Minibinder variants against deoxycytidylate deaminase

The target was deoxycytidylate deaminase: MLSQTYMQIAYLIAKNSKCVSWKVGALIEKDGRIISTGFNGTPAGQVNCSCHAHKSGWLDDDGKMIPEKRPEHSAWSQKNEIHAELNAILFAARNGVSIEGASMWCTASPCPDCAKAIANSGIKHLYYCDTYDRNGGRDWADILDKADITVTRIPKALLTDLKGIDNG

The starting design was a 77-residue minibinder: SPEVLRADAADIRQNRVPLKEAKDVAAEIKKQIEETKGLTSEENKRNLKALKEFLADLKDYIAELKALGFTDSDKLQ

Here is the predicted structure of the unmutated complex.
């Protein structure tokens, strides 16, 4: 299966996210088979981001984030939401599925915390597309590099089956 | 991994990816090569080599399309 196919599947997975700012999707693949998936969101059974944002008055009449409220959303998200990468790792763990030697395909570059989790997960290859470079620069890439994990960006120009794909 | 990049290179040729798109991919790969030069592990040194090979094959493909008279506006589907 081609890299563009895995990455476009990850973007479709991202559409399940209820985050009002960034929708991130991830999948874990081994020997050409998808063995786990994840998207960013709150833990199972808890109020999702879009519902909380609505109740908190962070959205305008069109359901868009009011710019002045973005810092409140960001602080809430940091405390309450789990990243796509970690959700994909945890889903495999819950099901007793080994990810040793597997590849992760994520729509966005991981934050340093997710990079640390990936570094110790048995994943050997990270593929990403969009760059999320706030507050970390390339620290996530250095963490993965020190763990002998390959870091490969999939050119967005290769993603031709899904018009207008992005993280949100 | 090098195997993934080799498959992508073969696919670009087999599916006759248009000139404009091939040039856009080449530009993104050039940028990635510069970023990857900063990585030091043996796995990422092998990955850097694979990226350079992918770019070289892509440049050859682009040159072949230009020699056949294709332009950025041509569609090959």
């Amino acid at each position: 299966m081609l890299s563009q196919t895995y990455m476009q599947i990850a973007y479709l997975i991202a559409k399940n996210s209820k985050c009002v700012s960034w929708k991130v999707g991830a999948l874990i693949e081994k020997d050409g088979r998808i063995i786990s998936t994840g998207f960013n969101g709150t833990p199972a059974g808890q109020v999702n981001c879009s519902c909380h944002a609505h109740k908190s008055g962070w959205l305008d009449d069109d359901g868009k984030m009011i710019p002045e409220k973005r810092p409140e959303h960001s602080a809430w998200s940091q405390k309450n939401e789990i990243h796509a990468e970690l959700n994909a790792i945890l889903f495999a763990a819950r099901n007793g599925v080994s990810i040793e030697g597997a590849s992760m395909w994520c729509t966005a570059s991981p934050c340093p915390d997710c990079a640390k989790a990936i570094a110790n997960s048995g994943i050997k290859h990270l593929y990403y597309c969009d760059t999320y470079d706030r507050n970390g620069g390339r620290d996530w890439a250095d963490i993965l590099d020190k763990a002998d994990i390959t870091v490969t960006r999939i050119p967005k120009a290769l993603l031709t089956d899904l018009k207008g794909i992005d993280n949100g | 991994s090098p195997e993934v990049l080799r498959a992508d290179a073969a696919d670009i040729r087999q599916n006759r990816v248009p000139l404009k798109e091939a040039k856009d991919v080449a530009a993104e790969i050039k940028k990635q090569i510069e970023e990857t030069k900063g990585l030091t592990s043996e796995e990422n040194k092998r990955n850097l080599k694979a990226l350079k090979e992918f770019l070289a094959d892509l440049k050859d493909y682009i040159a072949e399309l230009k020699a056949l008279g294709f332009t950025d506006s041509d569609k090959l589907q």

All structures and binding effects described here were computed, and none was measured.

The binder's N-terminus and first helix lay against target Leu2, Ser3, Gln4, His125, Tyr127 and Leu158. Its second helix followed the target from Arg153 to Leu158 and also reached Arg138. The next loop and third helix met the target between Ala141 and Thr152, with hydrogen bonds clustered on Asp145. All mutations below were made in the binder.

Asp11Glu/Ile12His gave a large predicted loss, with no reliable binding pose. Binder Asp11 had touched target Leu2 and hydrogen-bonded to Gln4, while binder Ile12 had rested on target Leu158. A polar histidine may suit that leucine poorly, though the mutations were not separated.

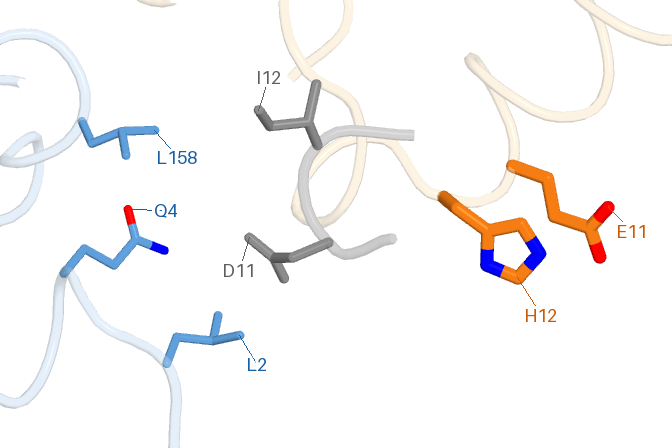
Asp11Glu/Ile12His overlaid on the earlier pose near target Leu2, Gln4 and Leu158, with old side chains gray, new ones orange and target residues blue. Only one of the repeated predictions is pictured each time, with dashes for its possible hydrogen bonds; only those that persist from model to model count as bonds in the text.

Ser41Lys was predicted to bind far more weakly than the start. The loop serine had hydrogen-bonded to target Asp145 and touched Asp148, and the variant could not be placed with confidence. Although lysine complements those acids in charge, the site probably needs a small hydrogen-bonding group.

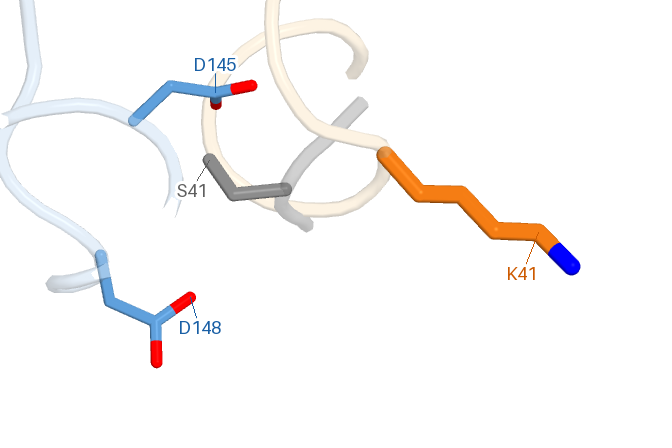
Ser41Lys overlaid on the earlier pose beside target Asp145 and Asp148.

Glu43Asn/Asn44His was expected to hurt badly, and its pose was uncertain. In the third helix, Glu43 had touched target Asp148, while Asn44 had hydrogen-bonded to target Asp145 and the backbone of Ile149 and Val151. A histidine ring may be unable to reproduce the amide's arrangement of donor and acceptor.

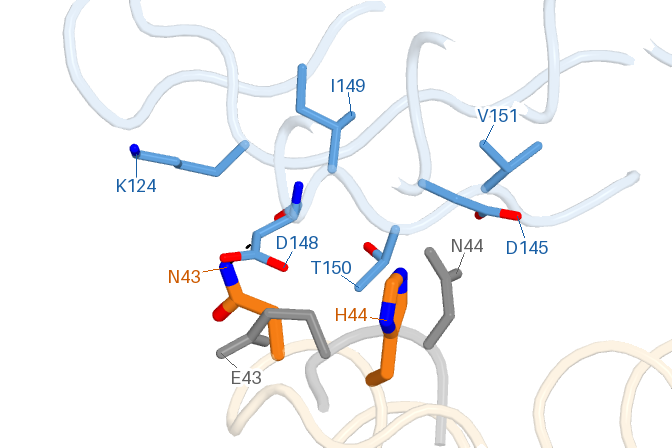
Glu43Asn/Asn44His with target Asp145, Asp148, Ile149 and Val151.

Ile12Pro/Leu39Ala brought a large predicted loss and no dependable pose. Ile12 had contacted target Leu158, and loop residue Leu39 had covered target Ala141 and Asp145. Proline may have distorted the first helix, while alanine offered less packing surface.

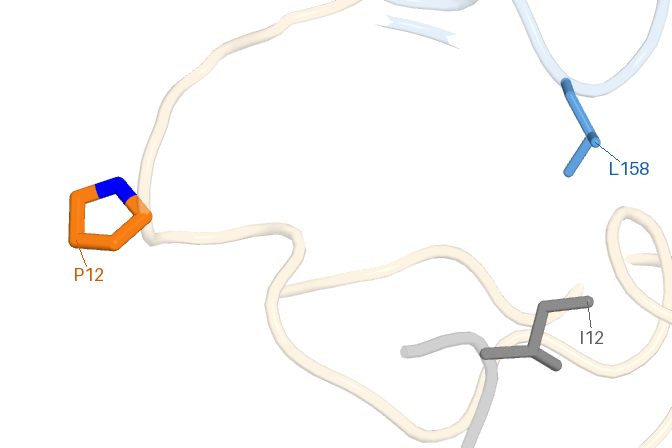
Ile12Pro overlaid on the earlier pose beside target Leu158.

With Glu28Gln/Ile29Leu, predicted binding was much weaker and the placement unresolved. Both original residues, in the second helix, had leaned on target Pro155, and the glutamate had hydrogen-bonded to the backbone of target Lys156 and Ala157. Either the lost charge or the altered branching could have been responsible.

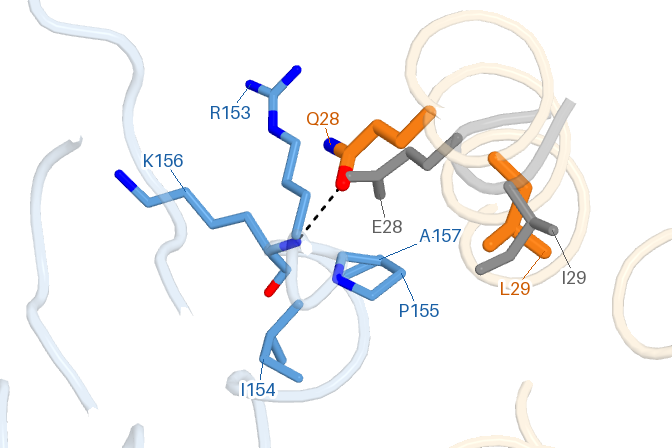
Glu28Gln/Ile29Leu with target Pro155, Lys156 and Ala157.

Lys31Glu gave a large predicted gain and became the working design. The second-helix lysine had made no lasting target contact, whereas glutamate formed a salt bridge with target Arg153. Binder Glu35 also paired with that arginine, and binder Ser1 gained a hydrogen bond to target Tyr127. The charge reversal plausibly replaced repulsion with attraction.

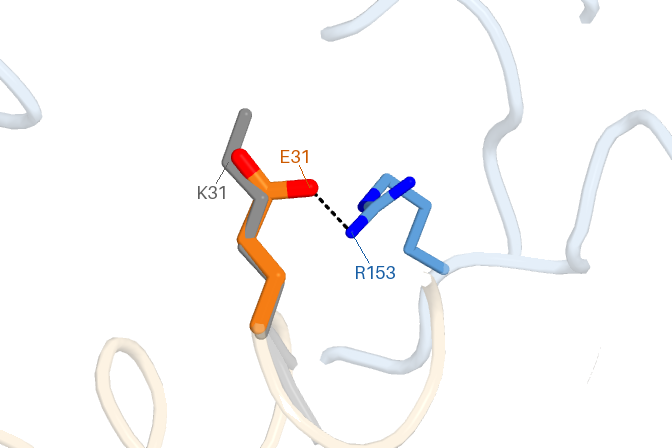
Lys31Glu beside target Arg153.

Glu31Gln/Asn44Val was predicted to bind far more weakly than this working design, and no clear pose emerged. Glutamine lacked the charge that had paired with target Arg153, and valine could not supply the asparagine's side-chain hydrogen bonds. Both may have contributed.

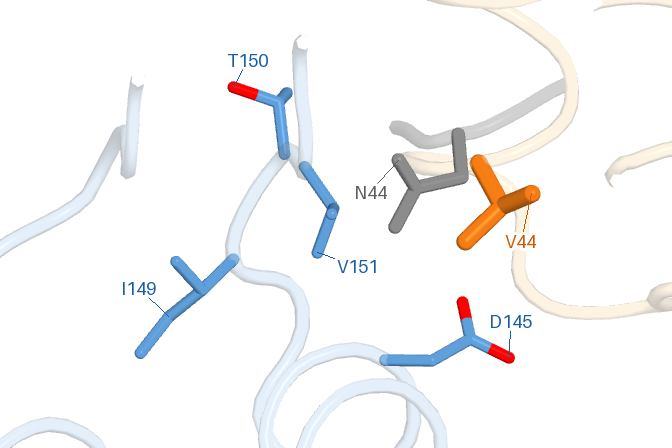
Asn44Val overlaid on the earlier pose near target Asp145, Ile149 and Val151.

For Leu5Arg/Asn44Glu, the predicted loss was large and the pose unreliable. Leu5, in the first helix, had rested against target Thr152, where arginine may fit poorly. Glutamate at binder position 44 would lose the amide's donor group and bring negative charge toward target Asp145.

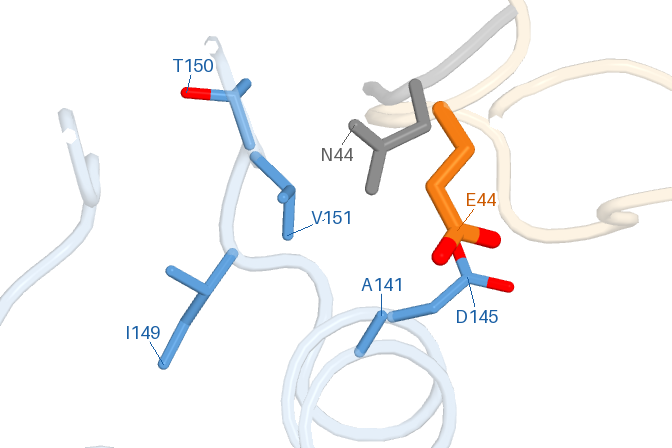
Asn44Glu overlaid on the earlier pose near target Asp145, Ile149 and Val151.

Glu31Trp/Gln32Leu was expected to hurt severely, leaving no trustworthy placement. Both original residues had held target Arg153, the glutamate by a salt bridge and the glutamine by packing and a hydrogen bond to its backbone. The hydrophobic replacements presumably could not stand in for those polar contacts.

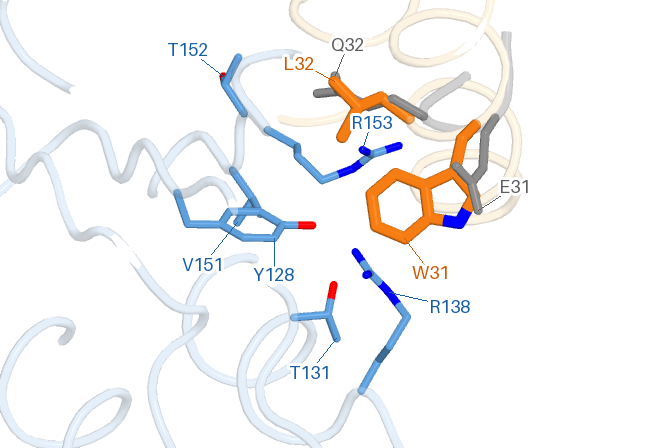
Glu31Trp/Gln32Leu overlaid on the earlier pose near target Arg138, Thr152 and Arg153.

Glu28Ile/Leu39Met produced a large predicted loss. Isoleucine lay against target Arg153 and Pro155 but gave up the hydrogen bonds to the target backbone, while methionine touched target Asp145 and Val151. Binder Glu35 also lost its bridge to target Arg153, and binder Glu43 approached the like charge of target Asp148. The cost may have been spread across these changes.

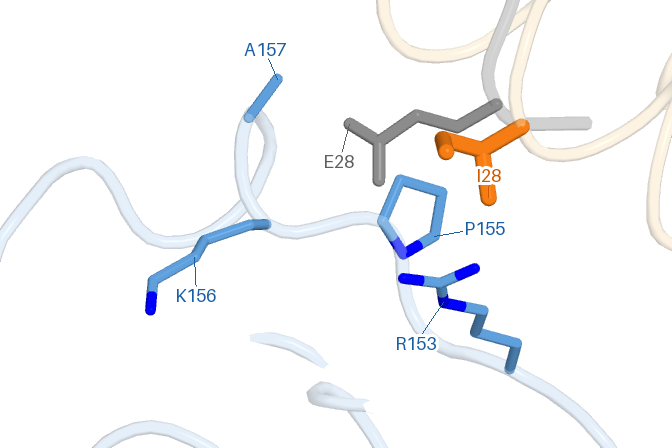
Glu28Ile with target Arg153, Pro155, Lys156 and Ala157.

Asp11Trp/Glu21Arg was predicted to bind more tightly, and both mutations joined Lys31Glu in the working design. Tryptophan traded the hydrogen bond to target Gln4 for broader packing across Leu2, Gln4 and Leu158. In the second helix, Glu21 had only grazed target Ala157, whereas arginine hydrogen-bonded to target Thr160 and the backbone of Ala157 and Leu158. Either the broad ring or the long hydrogen-bond donor could explain the gain.

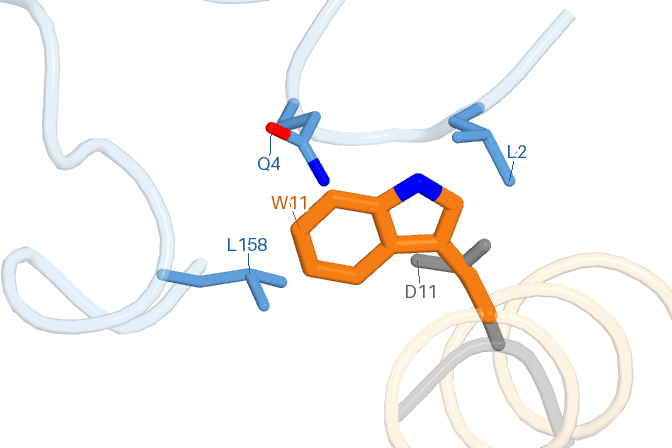
Asp11Trp with target Leu2, Gln4 and Leu158.

Asp24Glu/Glu28Asp left predicted binding about the same and was not kept. Binder position 24 only brushed target Ala157 with either side chain. The shorter Asp28 lost the hydrogen bonds to target Lys156 and Ala157 but retained Pro155 contact and a salt bridge to Arg153, which the glutamate also made in this working design. Negative charge may therefore matter more here than those particular hydrogen bonds.

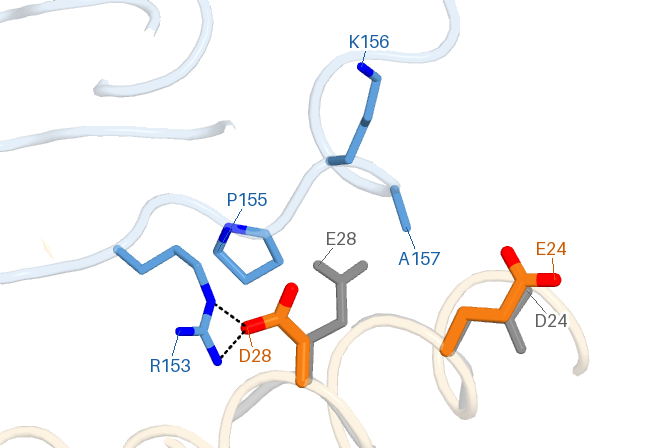
Asp24Glu/Glu28Asp with target Arg153, Pro155, Lys156 and Ala157.

Ala7Val made no appreciable predicted difference and was set aside. Both side chains merely skimmed target Leu2 from the first helix, suggesting a peripheral position, although binder Trp11 lost contact with target Leu158.

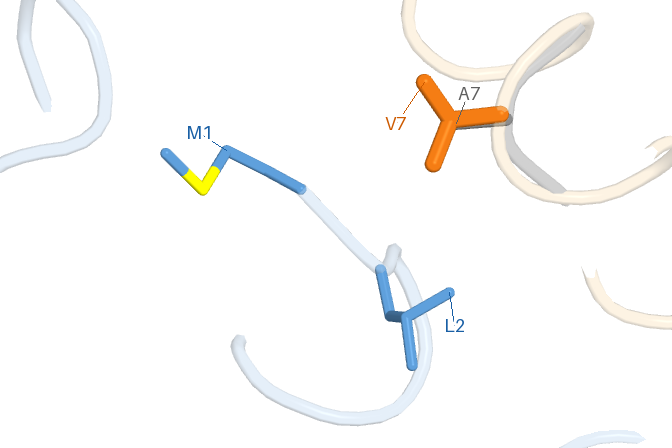
Ala7Val near target Met1 and Leu2.

Ser1His/Val4Leu was expected neither to help nor to hurt, and was not adopted. Histidine exchanged a backbone hydrogen bond to target Tyr127 for contact with His125. Leucine stayed against target Ser3 and Tyr127 and also reached Trp105, so added packing may have offset the lost bond.

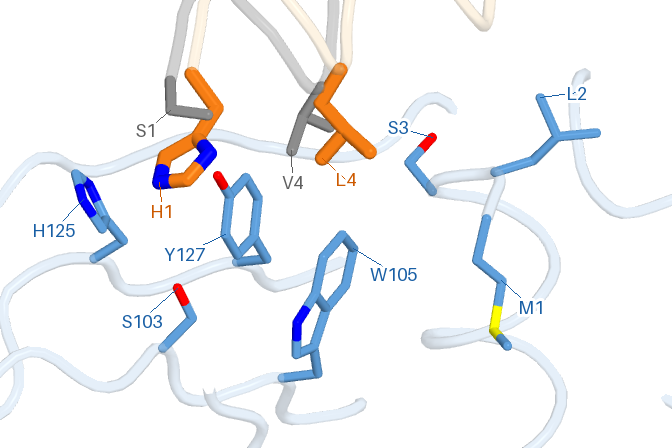
Ser1His/Val4Leu with target Ser3, Trp105, His125 and Tyr127.

Predicted binding held roughly steady with Val4Ile/Glu35Leu, leaving the working design unchanged. Isoleucine touched target Trp105 in place of Tyr127. Leucine remained against target Arg138 without the glutamate's salt bridges to Arg138 and Arg153, and binder Glu28 lost its bridge too. Those bridges may have been dispensable, unless the isoleucine compensated.

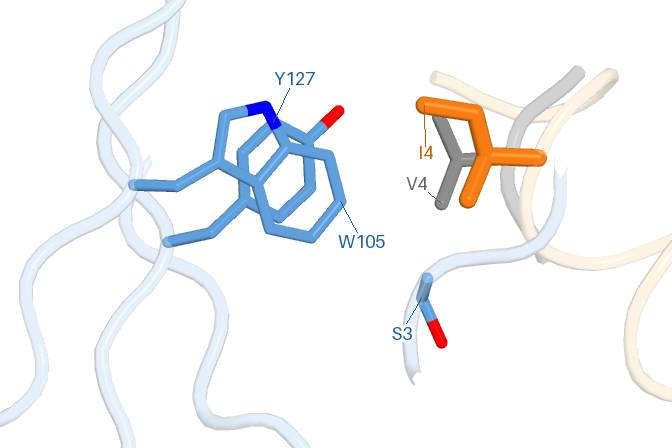
Val4Ile with target Ser3, Trp105 and Tyr127.

Arg21Asp was predicted to bind more weakly, so arginine stayed. The short acid scarcely reached target Ala157 and lost the hydrogen bonds to Ala157, Leu158 and Thr160. This single mutation supported a contribution from the arginine itself, probably through its reach and donor groups.

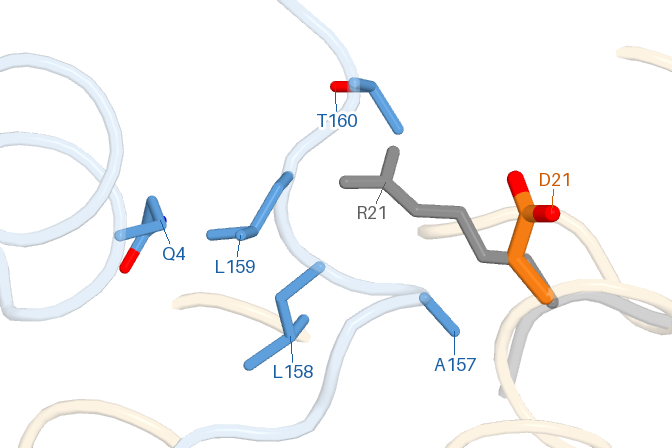
Arg21Asp with target Ala157, Leu158 and Thr160.

Leu39Val/Glu43Pro gave a predicted gain and was carried forward. Valine kept contact with target Asp145 but not Ala141, and proline sat against target Asp148 as glutamate had. Proline may suit the start of the third helix, and it removed an acid beside an acidic target residue. Farther away, binder Ser1 gained hydrogen bonds to target Tyr127 and Thr152, and binder Leu5 met target Thr152, while some other contacts lapsed. The contacts did not settle which mutation helped.

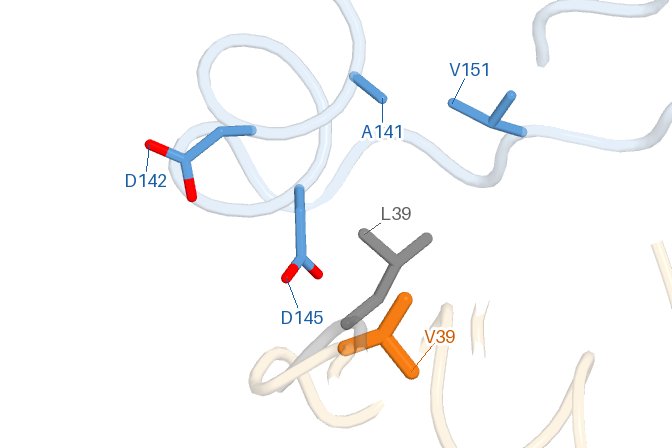
Leu39Val with target Ala141, Asp145 and Val151.

The best design overall, predicted to bind far more tightly than the start and with a confidently modelled interface, carried Asp11Trp/Glu21Arg/Lys31Glu/Leu39Val/Glu43Pro: SPEVLRADAAWIRQNRVPLKRAKDVAAEIKEQIEETKGVTSEPNKRNLKALKEFLADLKDYIAELKALGFTDSDKLQ

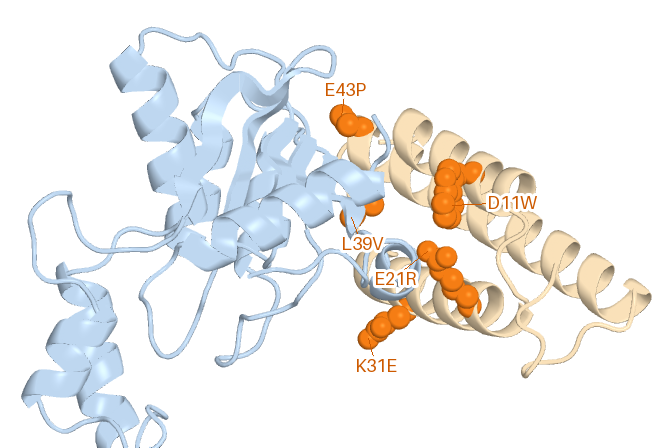
The whole final complex, with the target pale blue, the binder pale orange and side chains that differ from the start as orange spheres.

The predictions favored a binder with an acid at position 31 facing target Arg153, a long donor such as arginine at 21 reaching the target backbone at Ala157 and Leu158, and a small serine at 41 beside target Asp145. Single mutations supported each of these choices. Paired mutations pointed less directly to keeping binder Asn44 and Gln32 for hydrogen bonds to the target backbone, an acid at 28, and hydrophobic Trp11, Ile12 and Ile29 over target Leu2, Leu158 and Pro155. Binder Val39 and Pro43 were favored together, while positions 1, 4, 7, 24 and 35 tolerated the substitutions tried. The predictions argued against lysine at binder positions 31 or 41 and aspartate at 21, and, less certainly, against replacing Asn44 or Ile12 or removing the charge at 28.